# Fitting a helical minibinder to an aromatic surface

A phenylalanine stands out from a helix of the target, a demethoxyubiquinone hydroxylase family protein from Pseudomonadota. Around it spreads an oily site rich in aromatic rings and leucines, and a 69-residue minibinder lays two helices across this surface. All structures and binding outcomes here come from computation rather than measurement.

Target sequence: MKYKDSSASLDTARKILKVNHAGEFGAINIYRSQIFVSRLLRKDYVPLLESFMEDEKRHMNRFWEEIQRRNGIKCKSYWLCGAGGWFMGFISALLGKSGVMACTWAVESVVVSHLKNQLAYLESRNDLAAYETVQSILEDEENHRDTGRIEGGSTLLYGPFRWMISLFTEGVIRFGMR

Starting binder: DDREDFELFERFLGMAEFIIEDLQELVRALYRRGRVSPRAARLALAVLEEILRVVRRRRRRVRRRLRRA

Here is the predicted structure of the unmutated complex.
């Protein structure tokens, strides 16, 4: 997806902040359900998931602070991201560590791609506050993506499962940007 | 290990079973409306069917565990 001005350019920057905030809420709910299931089935990677969830909470707070500075409200996709994230996380954890890691790889690959395109747009508009906010989380999300790839995201369901997760993730981002 | 956690897990598995069945129907409906390609629909349905099998198997295991207590 390419980021560009609408007829009101501030709407695009505000939409970016709102969509990213909703995405972080979704990520938190992915990890929340994964942690619940994994504690019951296989506990060895729960601390890793808790660490990732704490990263996403910090990211969500950073986006929310900037939204509030602009007198904004939650994205229309916020609850969809949360519910969808919870469900995706729940299903992925039933598939074991490989399912969990495939989910992380798929989601973060889409997110990282969007963050990079958002940075290019925000730089072109000289929106320093939004740019710095988006920039501040990029490395963490790249690390999450790479961990998912390395820690076993390439299982039997690797391609098709990741494909469906990527479609959902892209869809909610596009919906929130409309 | 908490019995309450496994009861909640069983309920979530039940909800997941119904949601996946509804998603299968949604994919079929989107295909009939021409909103997805035949290849995308076939792949999505195959993935959903495998997930449904996993959900059903896990639900049976959890139910057996709850009956023992």
């Amino acid at each position: 997806m390419k980021y560009k001005d609408s007829s009101a350019s501030l709407d695009t920057a505000r939409k970016i902040l709102k969509v990213n905030h909703a995405g972080e809420f979704g990520a938190i709910n992915i990890y929340r359900s994964q942690i619940f299931v994994s504690r019951l089935l296989r506990k060895d990677y729960v601390p890793l998931l808790e660490s990732f969830m704490e990263d996403e909470k910090r990211h969500m707070n950073r986006f929310w602070e900037e939204i509030q500075r602009r007198n904004g409200i939650k994205c229309k996709s916020y609850w969809l991201c949360g519910a969808g994230g919870w469900f995706m996380g729940f299903i992925s954890a039933l598939l074991g560590k490989s399912g969990v890691m495939a989910c992380t790889w798929a989601v973060e690959s889409v997110v990282v791609s969007h963050l990079k395109n958002q940075l290019a747009y925000l730089e072109s508009r000289n929106d320093l506050a939004a740019y710095e906010t988006v920039q501040s989380i990029l490395e963490d999300e790249e690390n999450h993506r790479d961990t998912g790839r390395i820690e076993g995201g390439s299982t039997l369901l690797y391609g098709p499962f990741r494909w469906m997760i990527s479609l959902f993730t892209e869809g909610v981002i596009r919906f929130g940007m409309r | 290990d908490d019995r309450e956690d496994f009861e909640l897990f069983e309920r979530f598995l039940g909800m997941a079973e119904f949601i996946i069945e509804d998603l299968q129907e949604l994919v079929r409906a989107l295909y009939r409306r021409g909103r997805v390609s035949p290849r995308a629909a076939r792949l999505a349905l195959a993935v959903l069917e495998e997930i449904l099998r996993v959900v059903r198997r896990r639900r049976r295991r959890v139910r057996r565990r709850l009956r023992r207590a």

That central ring is target Phe90, which lies under the binder's first helix, while the second helix runs from target Trp163 to Leu95. Each step mutates the template, meaning the best design so far. Mutated residues always belong to the binder.

## Around target Phe90 and Trp163

Problem 1. Binder Ala16 rests on target Phe90, and binder Ala40 on target Trp163. For the variant with isoleucine in place of Ala16 and tryptophan in place of Ala40, which way does binding move, if at all?

Solution. Downward: predicted binding deteriorates sharply, and the template stays. No reliable bound arrangement emerges. Both alanines face aromatic rings, so larger side chains may hold the helices off the target, though either mutation could be responsible.

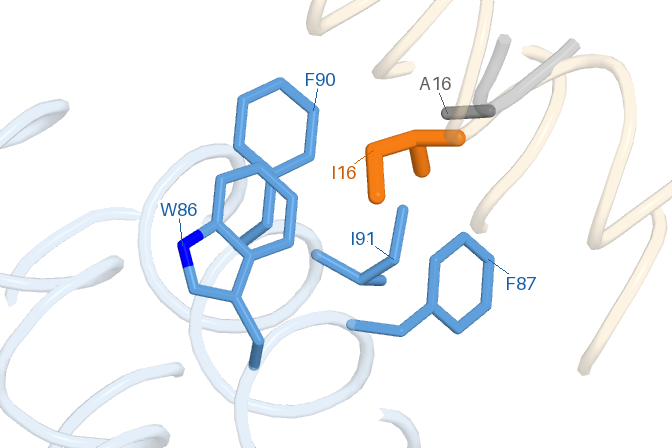
Isoleucine (orange) in place of Ala16 (gray), overlaid on the template's pose, with target Trp86, Phe87, Phe90 and Ile91 in blue. Throughout, dashed lines are the polar contacts of just the one model drawn; the text counts only contacts that most of the models share.

Problem 2. Binder Leu13 touches target Phe90 and Leu94, and binder Ala16 shares that phenylalanine. How does predicted affinity respond to tryptophan in place of Leu13 and isoleucine in place of Ala16?

Solution. Predicted affinity falls steeply, so neither is kept. The binder cannot be placed with confidence. Isoleucine at position 16 is common to both losses, which suggests crowding near target Phe90 without proving it.

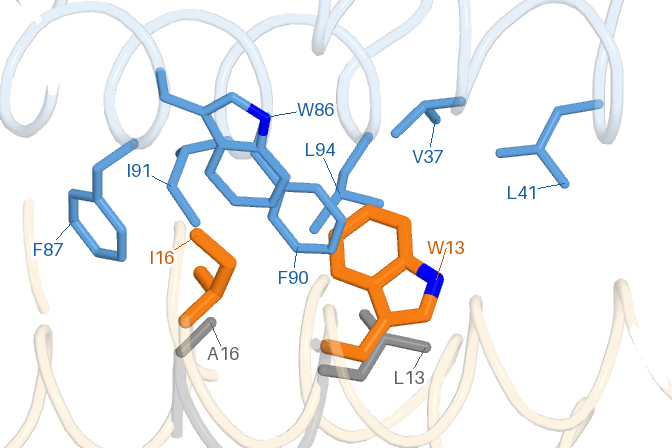
Tryptophan in place of Leu13 and isoleucine in place of Ala16, overlaid on the template's pose near target Phe87, Phe90 and Leu94.

Problem 3. Binder Ala44 lies against target Trp163, and binder Val54 against target Leu94 and Leu95. What's the likely effect of leucine in place of both Ala44 and Val54?

Solution. Likely a large loss in binding, and the template stands. The model finds no convincing complex. Both mutations enlarge side chains that already reach the target, so the second helix may no longer lie flush.

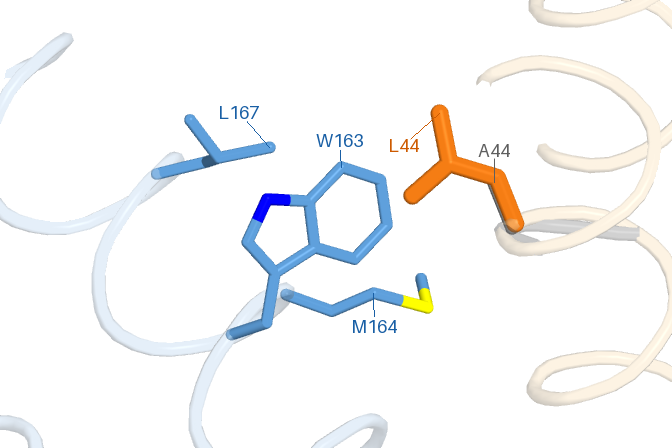
Leucine in place of Ala44, overlaid on the template's pose beside target Trp163, Met164 and Leu167.

## Between target Leu40 and Leu94

Problem 4. Binder Asp5 contacts target Leu40, while binder Val55 only grazes target Ile91 and Leu94. Is it worth putting tyrosine in place of Asp5 and methionine in place of Val55?

Solution. Probably not; binding is predicted to fall a long way, and both are dropped. With no dependable pose, there are no new contacts to explain the loss.

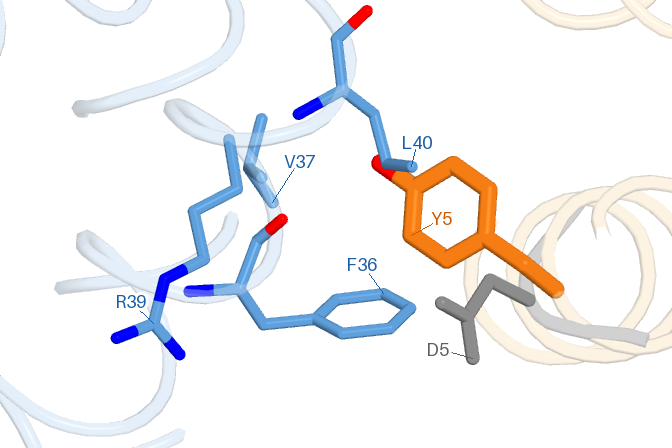
Tyrosine in place of Asp5, overlaid on the template's pose near target Phe36, Arg39 and Leu40.

Problem 5. Binder Phe9 nestles among target Phe36, Val37, Leu40, Leu41, Phe90 and Leu94; binder Leu43 meets target Pro160 and Trp163. With leucine in place of Phe9 and phenylalanine in place of Leu43, what is the direction of any change?

Solution. Downward: modelled binding deteriorates greatly, leaving the template as it is. Binder Phe43 keeps the same partners, but Leu9 loses target Val37, Leu41 and Leu94. Binder Ala16, Ala44 and Val47 also give up contacts. Leucine plausibly underfills the space the ring occupies, although the mutation at 43 may contribute.

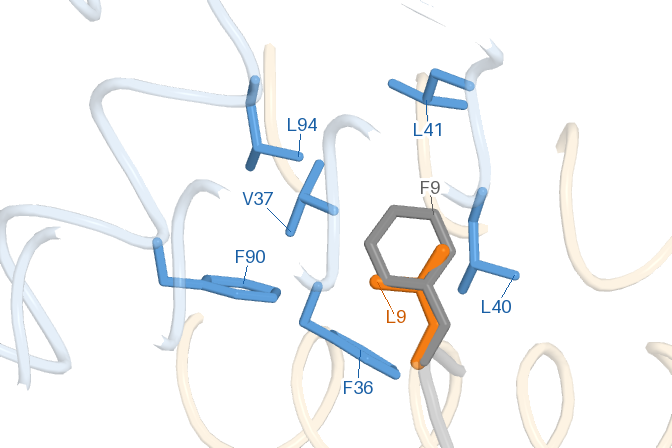
Leucine in place of Phe9, among target Phe36, Val37, Leu40, Leu41, Phe90 and Leu94.

Problem 6. Binder Asp5 sits on target Leu40, and binder Val55 just reaches target Ile91 and Leu94. What happens to predicted affinity with tryptophan in place of Asp5 and phenylalanine in place of Val55?

Solution. It falls heavily, and the pair is discarded. No trustworthy placement results. The rings may be too bulky, or the first helix may miss its aspartate, since negative charge tends to stabilize a helix's amino end.

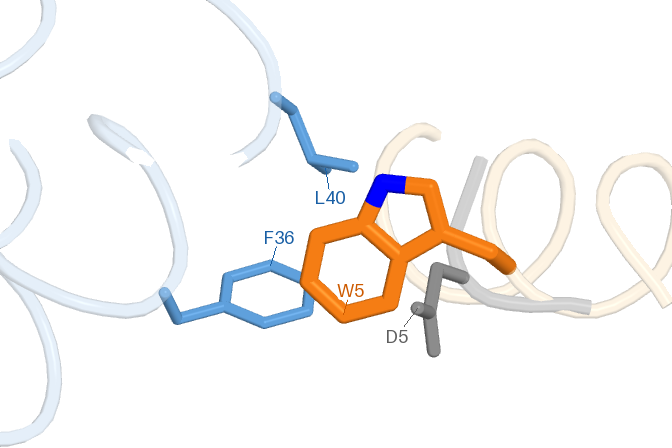
Tryptophan in place of Asp5, overlaid on the template's pose by target Phe36 and Leu40.

Problem 7. Binder Leu13 covers target Phe90 and Leu94, while binder Val55 skims target Ile91 and Leu94. What's the likely effect of isoleucine in place of Leu13 and tyrosine in place of Val55?

Solution. Likely a severe loss in binding, so the template remains. The bound geometry is uncertain. Methionine, phenylalanine and tyrosine at 55 all accompany large losses, hinting that light contact need not mean spare room, but none is tested alone.

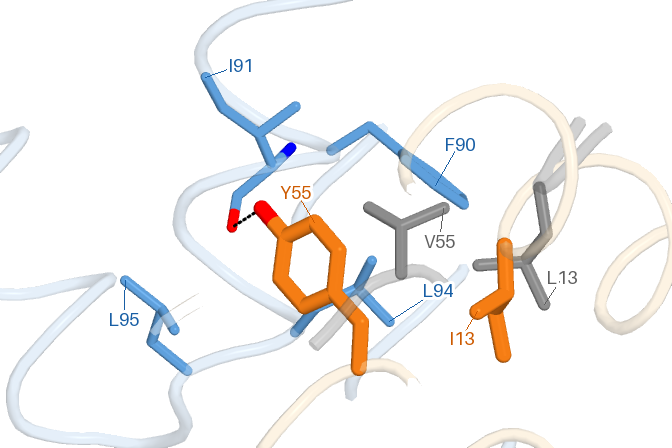
Tyrosine in place of Val55 and isoleucine in place of Leu13, with target Phe90, Ile91, Leu94 and Leu95.

## The flanks at target Trp163 and Leu41

Problem 8. Binder Leu23 brushes target Phe87, and binder Leu43 leans on target Pro160 and Trp163. Are methionine in place of Leu23 and lysine in place of Leu43 worth it?

Solution. Probably, yes. A gain in binding is predicted, and both mutations enter the template. Binder Met23 lightly touches target Met164 as well as Phe87, while binder Lys43 retains both of the leucine's partners. Flexible methionine may fit this edge better, and lysine can lay its hydrocarbon stem along a ring while its charge stays in water. Their contributions cannot be separated.

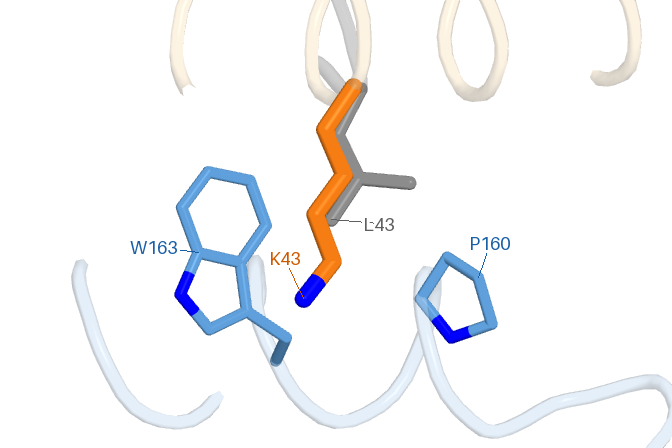
Lysine in place of Leu43, beside target Pro160 and Trp163.

Problem 9. In the new template, binder Phe6 rests on target Leu40, and binder Ala40 has only faint contact with target Trp163. Which way, if any, does binding go with aspartate in place of Phe6 and leucine in place of Ala40?

Solution. Downward: computed binding deteriorates badly, and neither carries forward. The complex has no well-defined pose. Aspartate is a poor partner for an oily leucine, and extra bulk at binder position 40 may also interfere.

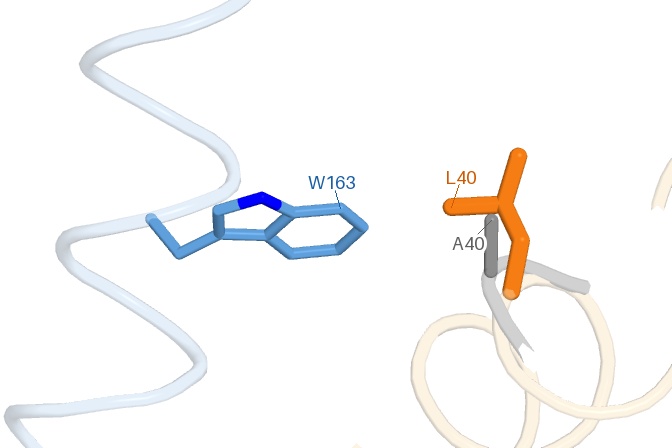
Leucine in place of Ala40, next to target Trp163.

Problem 10. Binder Ala44 abuts target Trp163, while binder Arg58 scarcely reaches target Leu41 and Leu94. How does predicted affinity respond to tyrosine in place of Ala44 and methionine in place of Arg58?

Solution. Predicted affinity falls far below that of the template, which is retained. No credible docked arrangement appears. As in step 3, a large residue at 44 may collide with the target tryptophan, though losing the arginine could matter too.

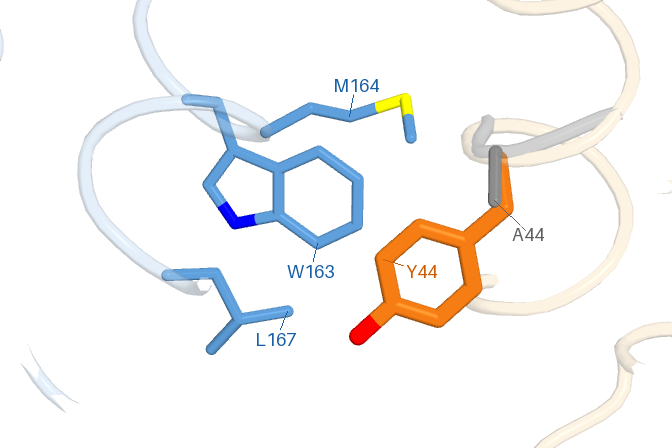
Tyrosine in place of Ala44, overlaid on the template's pose against target Trp163, Met164 and Leu167.

Problem 11. Binder Asp1, in the terminal loop, makes no lasting contact with the target; binder Phe6 touches target Leu40. What's the likely effect of serine in place of Asp1 and tryptophan in place of Phe6?

Solution. Likely a gain in binding, and this variant becomes the template. Binder Trp6 spans target Leu40 and Leu41, while binder Ser1 still has no regular partner. The broader ring is the more plausible cause because it covers more hydrophobic surface, but the step does not isolate it.

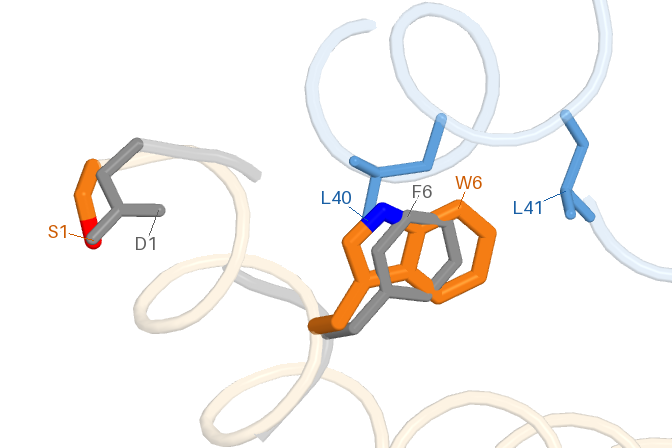
Tryptophan in place of Phe6 and serine in place of Asp1, with target Leu40 and Leu41.

## The rings of target Phe36, Trp86 and Phe90

Problem 12. Binder Phe12 meets target Phe36, Trp86 and Phe90, and binder Ile51 meets target Ile91 and Phe161. Is it worth having asparagine in place of Phe12 and valine in place of Ile51?

Solution. Not for binding; little change is expected, and the template stays. Binder Asn12 loses target Phe36, binder Val51 loses target Phe161, and binder Trp6 and Phe9 slip off target Leu41. Binder Ala44 gains target Met164. The ring at 12 seems more dispensable than its aromatic surroundings suggest.

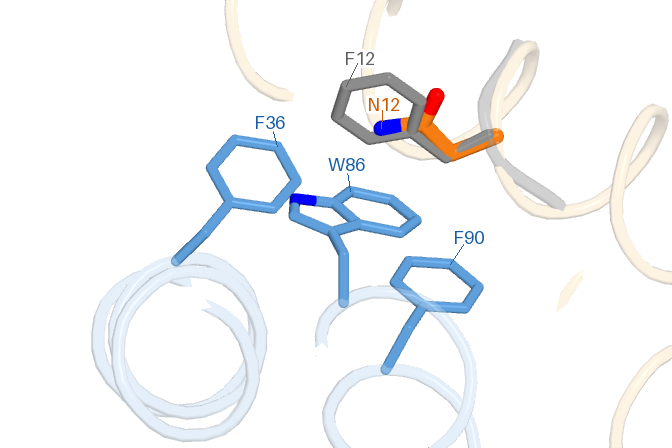
Asparagine in place of Phe12, near target Phe36, Trp86 and Phe90.

Problem 13. Binder Phe12 touches those same target rings, with binder Ala16 also on target Phe90. For methionine in place of Phe12 and leucine in place of Ala16, what is the direction of any change?

Solution. Downward: predicted binding deteriorates steeply, so both are set aside. Binder Met12 keeps the ring's partners, Leu16 adds target Phe87 and Ile91, and binder Arg58 now presses on target Leu94 and hydrogen-bonds to its backbone. Yet binder Ile20, Lys43 and Ala44 lose target Phe87, Pro160 and Trp163, respectively. Bulk at 16 may act as a wedge, consistent with steps 1 and 2.

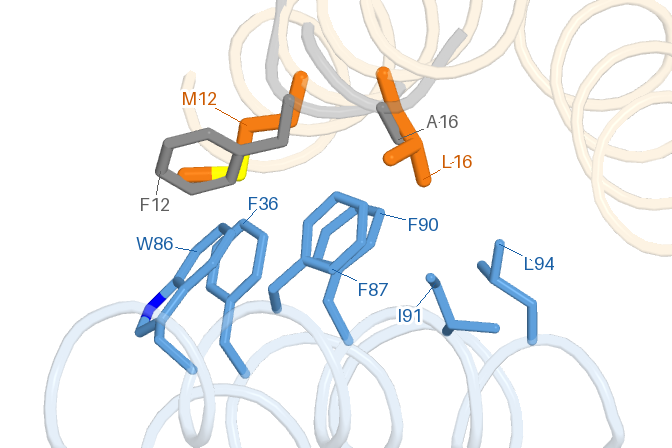
Methionine in place of Phe12 and leucine in place of Ala16, with target Phe36, Trp86, Phe87, Phe90 and Ile91.

Problem 14. Binder Phe12 lies on target Phe36, Trp86 and Phe90, and in this template binder Ala40 sits against target Trp163. What's the likely effect of asparagine in place of Phe12 and valine in place of Ala40?

Solution. Likely no real change, and neither is adopted. Binder Asn12 again keeps target Trp86 and Phe90, and binder Val40 holds the tryptophan contact. Position 40 apparently accepts modest growth, whereas leucine and tryptophan may exceed its room.

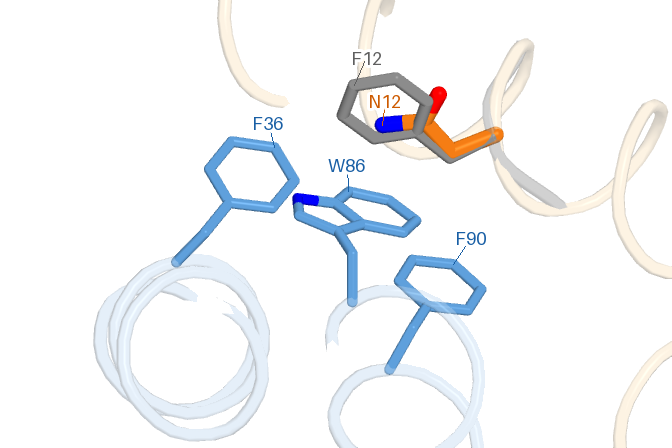
Asparagine in place of Phe12, shown with target Phe36, Trp86 and Phe90.

Problem 15. Binder Phe12 contacts the same aromatic cluster, and binder Ala44 contacts target Trp163. What becomes of predicted affinity with leucine in place of Phe12 and glutamate in place of Ala44?

Solution. Predicted affinity falls, and the template holds. Binder Leu12 preserves the cluster contacts, but Glu44 finds no stable partner. Binder Lys43 leaves target Pro160 and Trp163, and binder Val47 also leaves that proline. A longer, charged residue at 44 probably lifts this end of the second helix.

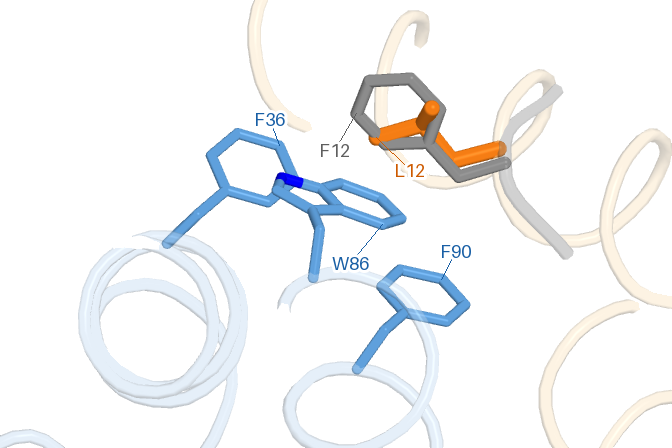
Leucine in place of Phe12, facing target Phe36, Trp86 and Phe90.

Problem 16. Binder Leu8 touches target Phe36, while binder Arg39 has no consistent target partner. Are glutamate in place of Leu8 and alanine in place of Arg39 worthwhile?

Solution. Not for binding; it is expected to stay about level, so the template is unchanged. Binder Glu8 still reaches target Phe36, perhaps using its methylene groups while the carboxylate faces water.

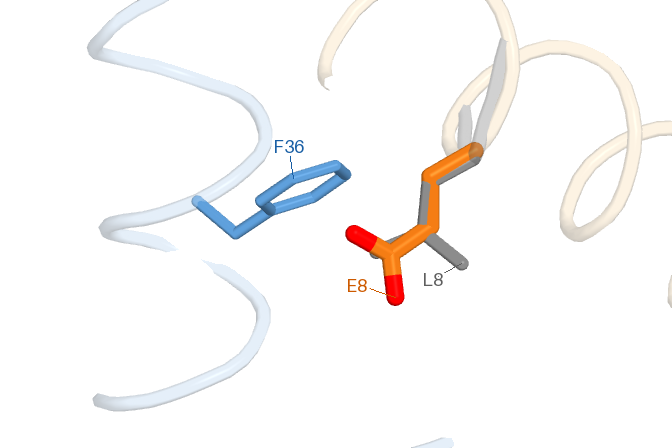
Glutamate in place of Leu8, beside target Phe36.

Problem 17. Binder Phe12 engages target Phe36, Trp86 and Phe90, and binder Ile51 bridges target Ile91 and Phe161. Does binding shift, and which way, with isoleucine in place of Phe12 and tyrosine in place of Ile51?

Solution. Downward: modelled binding deteriorates drastically, and both are rejected. Binder Ile12 keeps the same neighbors, but Tyr51 trades target Phe161 for Leu95. Binder Ala16 loses target Phe90, and binder Lys43 loses target Pro160 and Trp163. Since position 12 tolerates even asparagine, an oversized residue at 51 is the likelier cause.

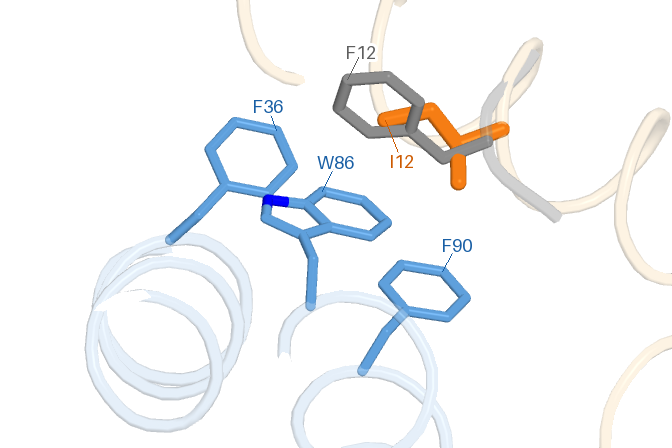
Isoleucine in place of Phe12, among target Phe36, Trp86 and Phe90.

Problem 18. Binder Leu8 rests on target Phe36, and binder Glu50 makes no persistent target contact. How does predicted affinity respond to glutamate in place of Leu8 and valine in place of Glu50?

Solution. Predicted affinity holds roughly steady, and neither is kept. Binder Glu8 maintains the contact with target Phe36, while binder Val50 gains none. A hydrophobic residue presumably adds little where it does not reach the target.

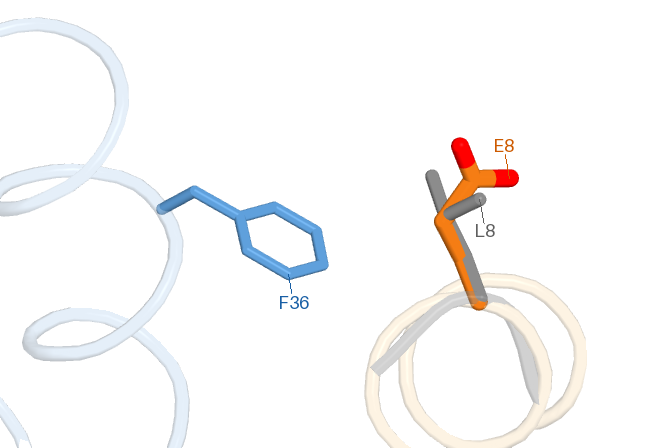
Glutamate in place of Leu8, shown against target Phe36.

## The whole interface

The best design comes from step 11 and has a confidently modelled interface and better predicted binding than the start. It carries serine in place of Asp1, tryptophan in place of Phe6, methionine in place of Leu23 and lysine in place of Leu43.

Final binder: SDREDWELFERFLGMAEFIIEDMQELVRALYRRGRVSPRAARKALAVLEEILRVVRRRRRRVRRRLRRA

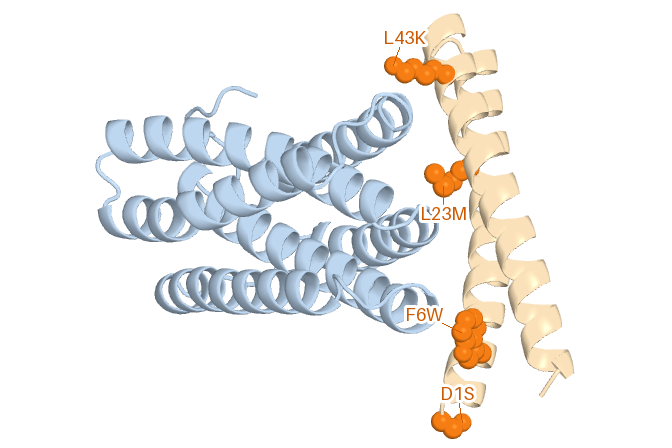
The final complex, with the target pale blue, the binder pale orange and the side chains that differ from the start as orange spheres.

On the binder's first helix, the predictions favor aromatic side chains at 6 and 9: tryptophan across target Leu40 and Leu41, and phenylalanine reaching from target Phe36 to Leu94. Hydrophobic binder Leu13, Ile19, Ile20 and Met23 extend the cover over target Phe90 and Phe87. Binder positions 8 and 12 appear more forgiving, accepting glutamate and asparagine respectively.

On the second helix, the favored design sets the long stem of Lys43 against target Pro160 and Trp163. Aliphatic binder Val47, Leu48, Ile51 and Val54 continue the contact from target Met164 to Leu95.

The predictions also favor keeping alanine at binder positions 16 and 44, opposite target Phe90 and Trp163, and alanine or valine at 40. They argue against shrinking Phe9, placing acids at 6 or 44, or adding bulk at 5, 51 or 55. Because the mutations come in pairs, each preference is an inference. Together they suggest a target that rewards broad hydrophobic cover, with small side chains wherever its own rings come closest.